Biochemist: The target is a ribbon-helix-helix domain-containing protein from Alphaproteobacteria: MTGARPVKRSLTLRGHRTSVSLEDAFWQAFREIAEEKSMAINVLAAEIDAGRGVETGLATAIRLYVLAHYRDRMLQKE

The starting design is a 70-residue minibinder: SPSKKDARKVLELLDAIMKAISKKDYEKAKEALEKFIKENPKIARDFAKIMSELALLIQALLEEQRAANQ

Structure prediction before any mutation:
Amino acid sequence: MTGARPVKRSLTLRGHRTSVSLEDAFWQAFREIAEEKSMAINVLAAEIDAGRGVETGLATAIRLYVLAHYRDRMLQKE
Amino acid sequence: SPSKKDARKVLELLDAIMKAISKKDYEKAKEALEKFIKENPKIARDFAKIMSELALLIQALLEEQRAANQ
């Protein structure tokens, strides 16, 4: 009910407009990570895009990046 | 504040889910999350944001897989 549905989000990667469909919770977490890194969101997305495997879509790669970030933060707190 | 023991249980869940997702076994990921919440309801409440985001990811992946199989 609450922002569970993916929403189309605009990105610009290497001069090309593209989009990813991401749930609000993942999009907001992704924005927060970019802010923590002092990176523009398009720059962070381009780095994720460049490092993903050919069979992993960009939206899925971003979701996995967000989850890995939470895992790393939990390890650092302990 | 969550205990060190509780945080480790959540980290183990995350690892199991990420491994299942990497193998494209999204039903296994779903089952792992559901089992964890059933067996650890207090921990699930303490880590509700992570539980919710795991559920959203798994649901999205299952929907993508179902659409691709049509």

Where do they meet?

Structural biologist: On a mostly helical, largely hydrophobic surface. The binder's third helix lies against target Ala25, Phe26, Arg63, Leu67 and Tyr70, while its first helix meets target Arg71, Met74 and Leu75. All structures and outcomes here are computed, not measured. Each round is compared with the template, the best design so far.

Biochemist: What does p.Ile21Leu do in the binder's first helix?

Structural biologist: It comes out behind in the prediction. Binder Ile21 only grazes target Leu64, and with leucine the model cannot place the binder reliably. So faint a contact does not explain the loss.

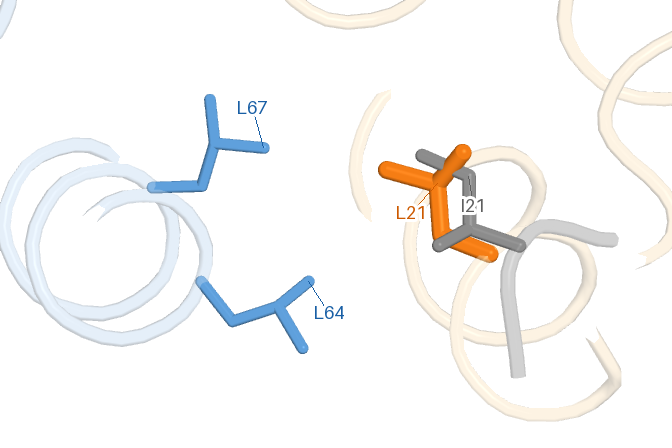
Binder edit p.Ile21Leu beside target Leu64 and Leu67, with the old side chain gray, the new one orange and target residues blue. Dashes in these pictures mark polar contacts in a single prediction; the text counts only contacts that most of the models share.

Biochemist: And p.Ala60Tyr, in the third helix?

Structural biologist: That is expected to reduce affinity. Binder Ala60 sits just within reach of target Glu23 and Arg63, and the tyrosine variant has no dependable pose. There may be too little room for a ring.

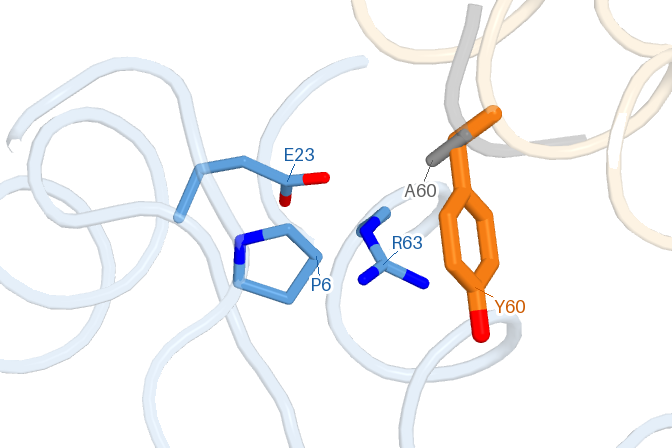
Binder edit p.Ala60Tyr near target Pro6, Glu23 and Arg63.

Biochemist: How about p.Ala7His, early in the first helix?

Structural biologist: It is predicted to be tolerated, without benefit, so the template stays. Binder Ala7 brushes target Met74 and Glu78, whereas histidine rests against Met74. Elsewhere, binder Leu56 replaces Leu57 against target Phe26, and binder Glu64 gains a hydrogen bond to target Thr60. These shifts apparently add up to little.

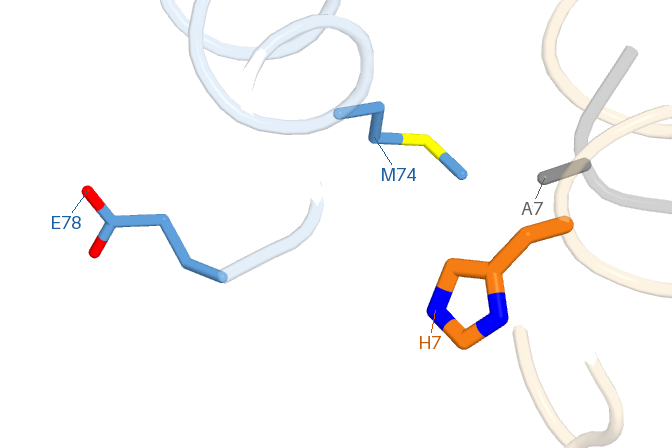
Binder edit p.Ala7His with target Met74 and Glu78.

Biochemist: What happens with p.Glu53Tyr, in the third helix?

Structural biologist: It comes out far ahead in the prediction and becomes the template. Binder Glu53 lies against target Ala25, Phe26 and Tyr70, hydrogen bonding to Tyr70. Tyrosine gives up that bond but keeps those neighbors and also reaches target Ala29, Val66 and Leu67. This nonpolar patch probably suits an aromatic ring much better than a carboxylate, which is costly to take out of water. Binder Met18 and Leu57 also gain contact with target Leu64, and binder Leu56 with target Phe26.

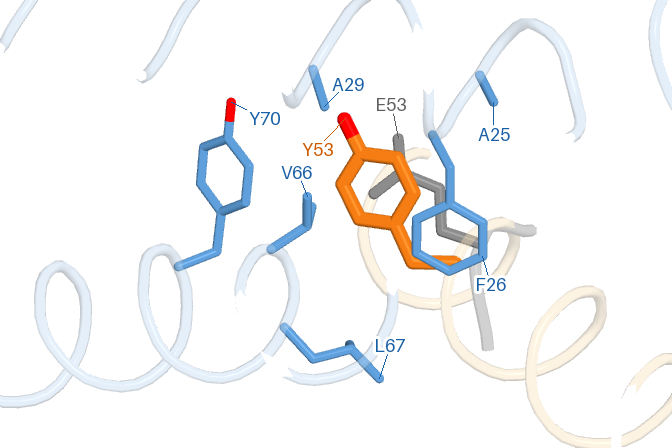
Binder edit p.Glu53Tyr among target Ala25, Phe26, Ala29, Val66, Leu67 and Tyr70.

Biochemist: One turn along, what about p.Leu57Asp?

Structural biologist: The model makes that variant far less likely to bind. Binder Leu57 nestles against target Arg63, Leu64 and Leu67, while aspartate leaves the binding arrangement uncertain. Despite the nearby arginine, a short, charged side chain is probably a poor partner for the target's leucines.

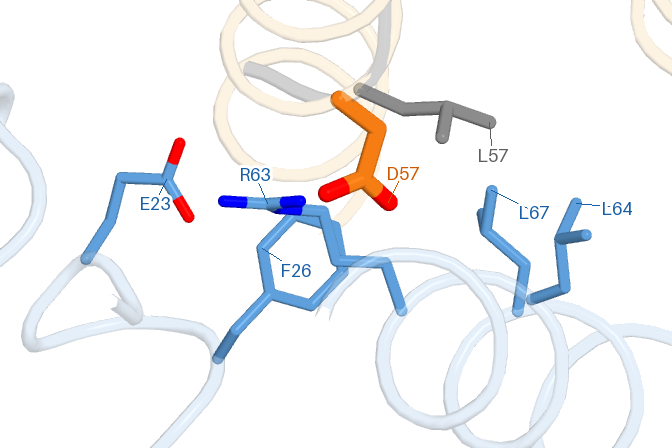
Binder edit p.Leu57Asp, overlaid on the template's pose, with target Glu23, Phe26, Arg63, Leu64 and Leu67.

Biochemist: How do p.Phe47Ala and p.Ala60Leu fare together?

Structural biologist: They are predicted to be severely damaging. In the template's third helix, Phe47 touches target Met74 and Ala60 now sits against target Arg63. The variant yields no trustworthy complex. Lost aromatic packing, crowding at binder position 60, or both could be responsible.

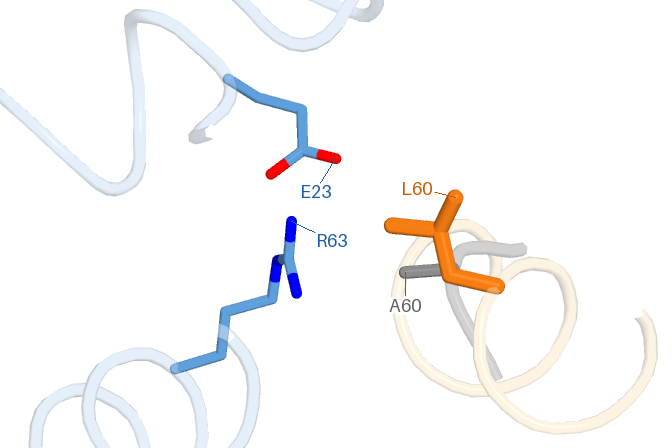
Binder edit p.Ala60Leu beside target Glu23 and Arg63.

Biochemist: And p.Leu14Phe with p.Ala60Val?

Structural biologist: That pair is inferior by the score. In the binder's first helix, Leu14 meets target Arg71, and phenylalanine adds target Leu67. Binder Val60 touches target Glu23 in place of Arg63. A salt bridge forms between binder Asp15 and target Arg71, but the one between binder Lys24 and target Glu55 disappears. Binder Ile50 and Leu57 also lose target Tyr70 and Leu64, respectively. The bulkier valine may shift the helix, though this round cannot separate the edits.

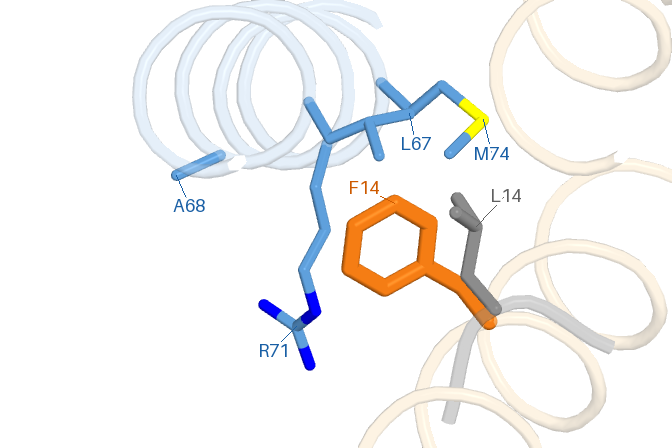
Binder edit p.Leu14Phe with target Leu67, Ala68, Arg71 and Met74.

Biochemist: What does p.Ile50Glu do in the third helix?

Structural biologist: It is expected to reduce affinity sharply. Binder Ile50 leans on target Tyr70, whereas glutamate merely skims target Met74. Trading nonpolar packing for a charge probably accounts for this, and a new salt bridge from binder Asp15 to target Arg71 does not compensate.

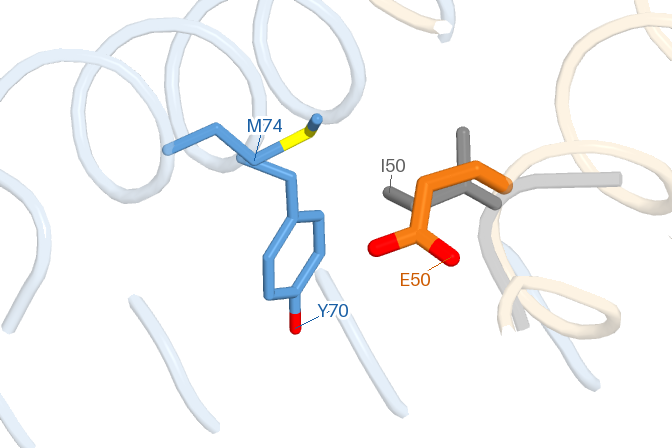
Binder edit p.Ile50Glu near target Tyr70 and Met74.

Biochemist: And p.Leu54Val, in the same helix?

Structural biologist: The prediction is about level, so the template keeps leucine. Both side chains contact target Leu67, suggesting that a somewhat smaller hydrophobic residue can do the same job.

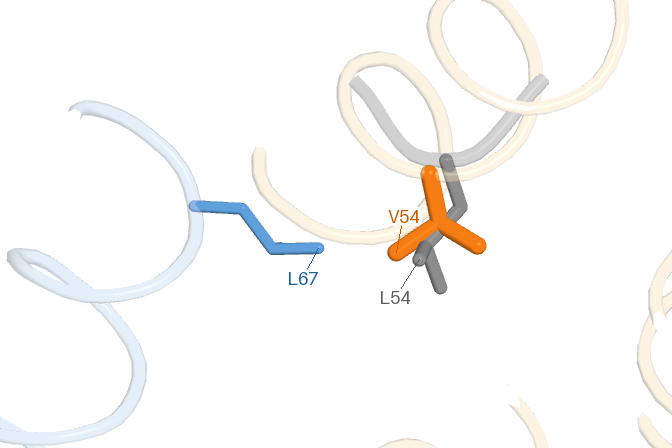
Binder edit p.Leu54Val beside target Leu67.

Biochemist: What about p.Leu14Tyr?

Structural biologist: It roughly ties with the template by the score and is not adopted in this round. Tyrosine keeps leucine's contact with target Arg71 and adds target Leu67, but binder Ile50 loses target Tyr70. The gain and loss may cancel.

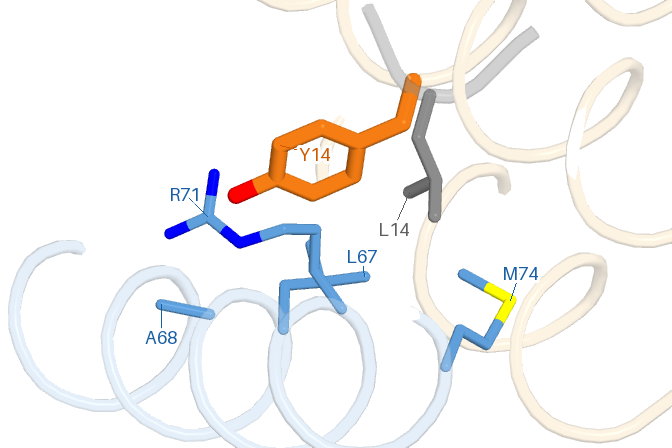
Binder edit p.Leu14Tyr with target Leu67, Ala68, Arg71 and Met74.

Biochemist: How does p.Leu57Ala compare?

Structural biologist: It falls far behind in the prediction. Leucine's contacts with target Arg63, Leu64 and Leu67 give way to alanine touching target Phe26. Among other rearrangements, binder Met18 gains target Leu67 and Ala68, while binder Tyr53 loses target Val66 and binder Ala60 loses target Arg63. Since alanine and aspartate both fare badly, this position seems to need leucine's nonpolar bulk.

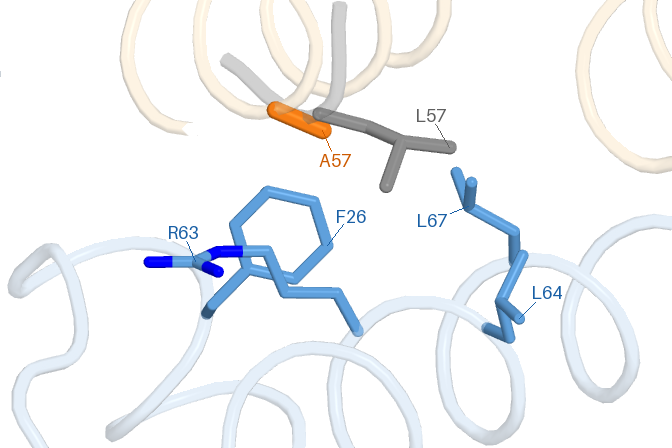
Binder edit p.Leu57Ala among target Phe26, Arg63, Leu64 and Leu67.

Biochemist: And next door, p.Leu56Ala?

Structural biologist: A large loss of affinity is expected. Binder Leu56 spans target Ala4 and Glu23, both in loops, and helical Phe26. Alanine retains only target Glu23, and binder Ala60 loses target Arg63. A methyl group is probably too short to bridge these parts of the target.

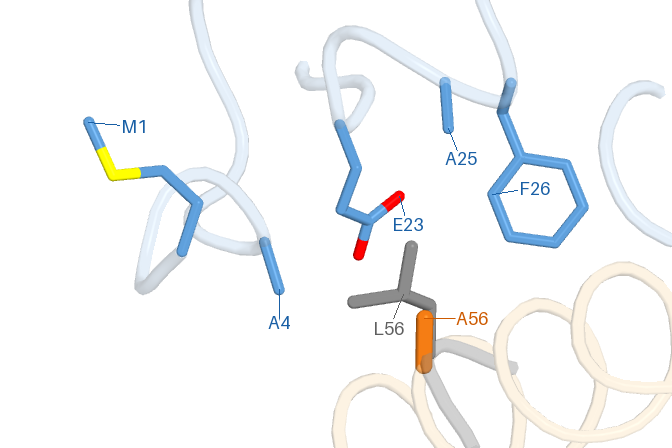
Binder edit p.Leu56Ala with target Met1, Ala4, Glu23, Ala25 and Phe26.

Biochemist: What comes of combining p.Val10Arg and p.Ala60Tyr?

Structural biologist: By the model, binding becomes much less likely. Binder Val10, in the first helix, normally contacts target Met74, and binder Ala60 contacts target Arg63. No convincing placement emerges for the variant. Tyrosine alone is already unfavorable in the starting design; a charge beside the target's methionine might add to that, but arginine's share is unknown.

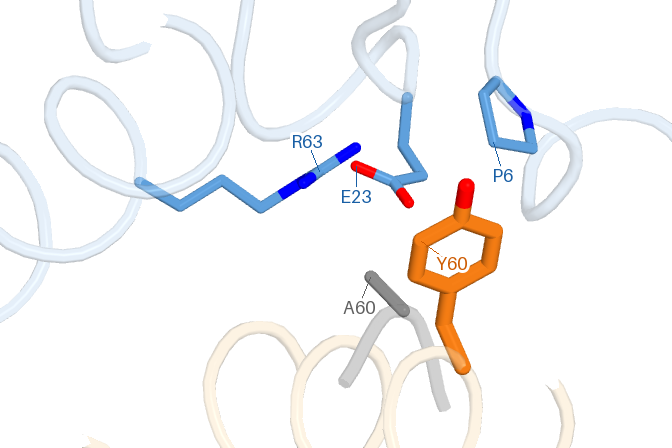
Binder edit p.Ala60Tyr beside target Pro6, Glu23 and Arg63.

Biochemist: And p.Lys49Met, in the third helix?

Structural biologist: Predicted affinity hardly changes, and lysine stays. In the template, Lys49 only brushes target Glu32, and methionine finds no lasting partner, so the position looks peripheral. The salt bridge from binder Asp15 to target Arg71 appears again, without evident benefit.

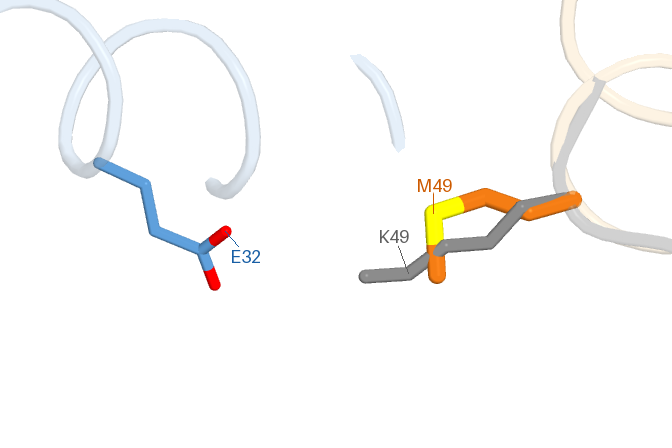
Binder edit p.Lys49Met near target Glu32.

Biochemist: What about p.Leu14Tyr together with p.Ile50Phe?

Structural biologist: The pair is predicted to be advantageous, and both edits enter the template. Binder Tyr14 again adds target Leu67 to leucine's contact with target Arg71. Where binder Ile50 meets only target Tyr70, phenylalanine reaches target Leu67, Tyr70, Arg71 and Met74. Its broad ring plausibly covers that helical face more fully. Since p.Leu14Tyr alone is neutral, p.Ile50Phe appears to make the difference, though it may depend on having the tyrosine alongside.

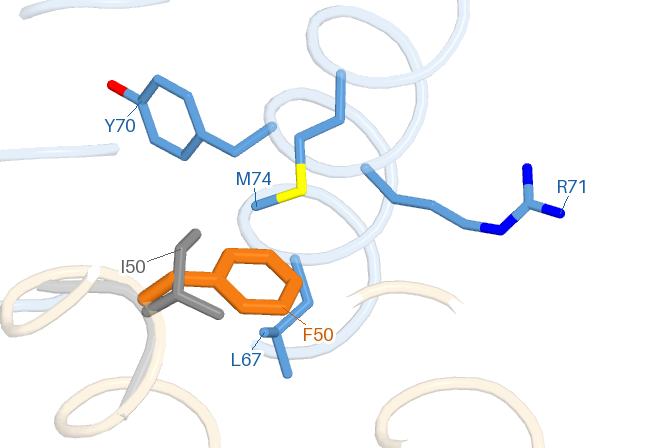
Binder edit p.Ile50Phe among target Leu67, Tyr70, Arg71 and Met74.

Biochemist: What does p.Ser52Leu do in the third helix?

Structural biologist: It comes out about even in the prediction and is not kept. Binder Ser52 has no persistent target contact, while leucine reaches target Ala25. Binder Tyr53 already touches that alanine, so perhaps little is left to gain.

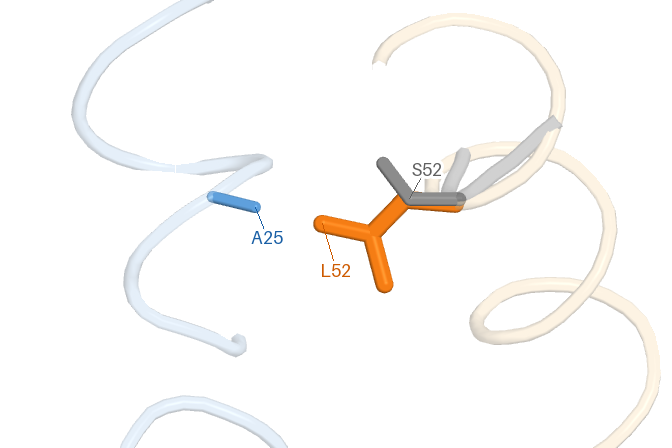
Binder edit p.Ser52Leu beside target Ala25.

Biochemist: Which design ranks best overall?

Structural biologist: The one carrying p.Leu14Tyr, p.Ile50Phe and p.Glu53Tyr. It is far superior to the start by the score, and its interface is predicted with confidence.

Its sequence is: SPSKKDARKVLELYDAIMKAISKKDYEKAKEALEKFIKENPKIARDFAKFMSYLALLIQALLEEQRAANQ

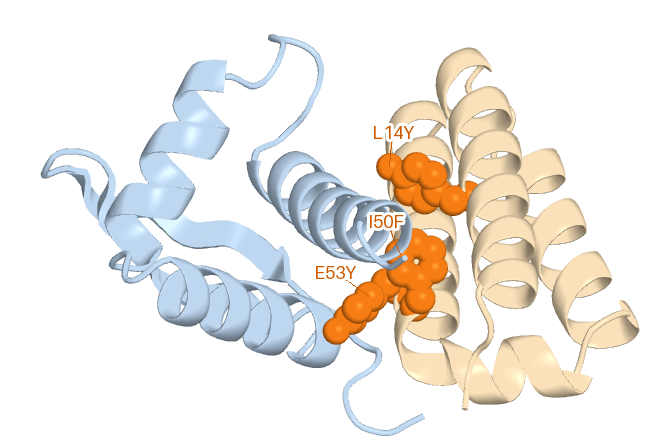
The whole final complex, with the target pale blue, the binder pale orange and side chains that differ from the start as orange spheres.

Biochemist: So what does this target want from a binder?

Structural biologist: The predictions favor a broad hydrophobic face on the binder's third helix. That means aromatic rings at binder positions 53 and 50: tyrosine in the patch around target Phe26, Val66 and Tyr70, and phenylalanine along the target helix from Leu67 to Met74. They also favor leucine's reach at binder position 56, toward target Ala4, Glu23 and Phe26, and at 57, against target Arg63, Leu64 and Leu67. Binder position 54 accepts leucine or valine, while 60 seems best left as alanine, since every variant with something larger there ranks lower.

Around that core, the best design keeps binder Val10, Leu11 and Phe47 against target Met74, with binder Tyr14 against target Leu67 and Arg71. Isoleucine is preferred to leucine at binder position 21, for unclear reasons. The predictions argue against acidic side chains at binder positions 50, 53 and 57, and against trimming 56 or 57 to alanine. Extra contacts from binder positions 7 and 52 bring no expected gain, so fuller packing seems to matter most in the center of the site.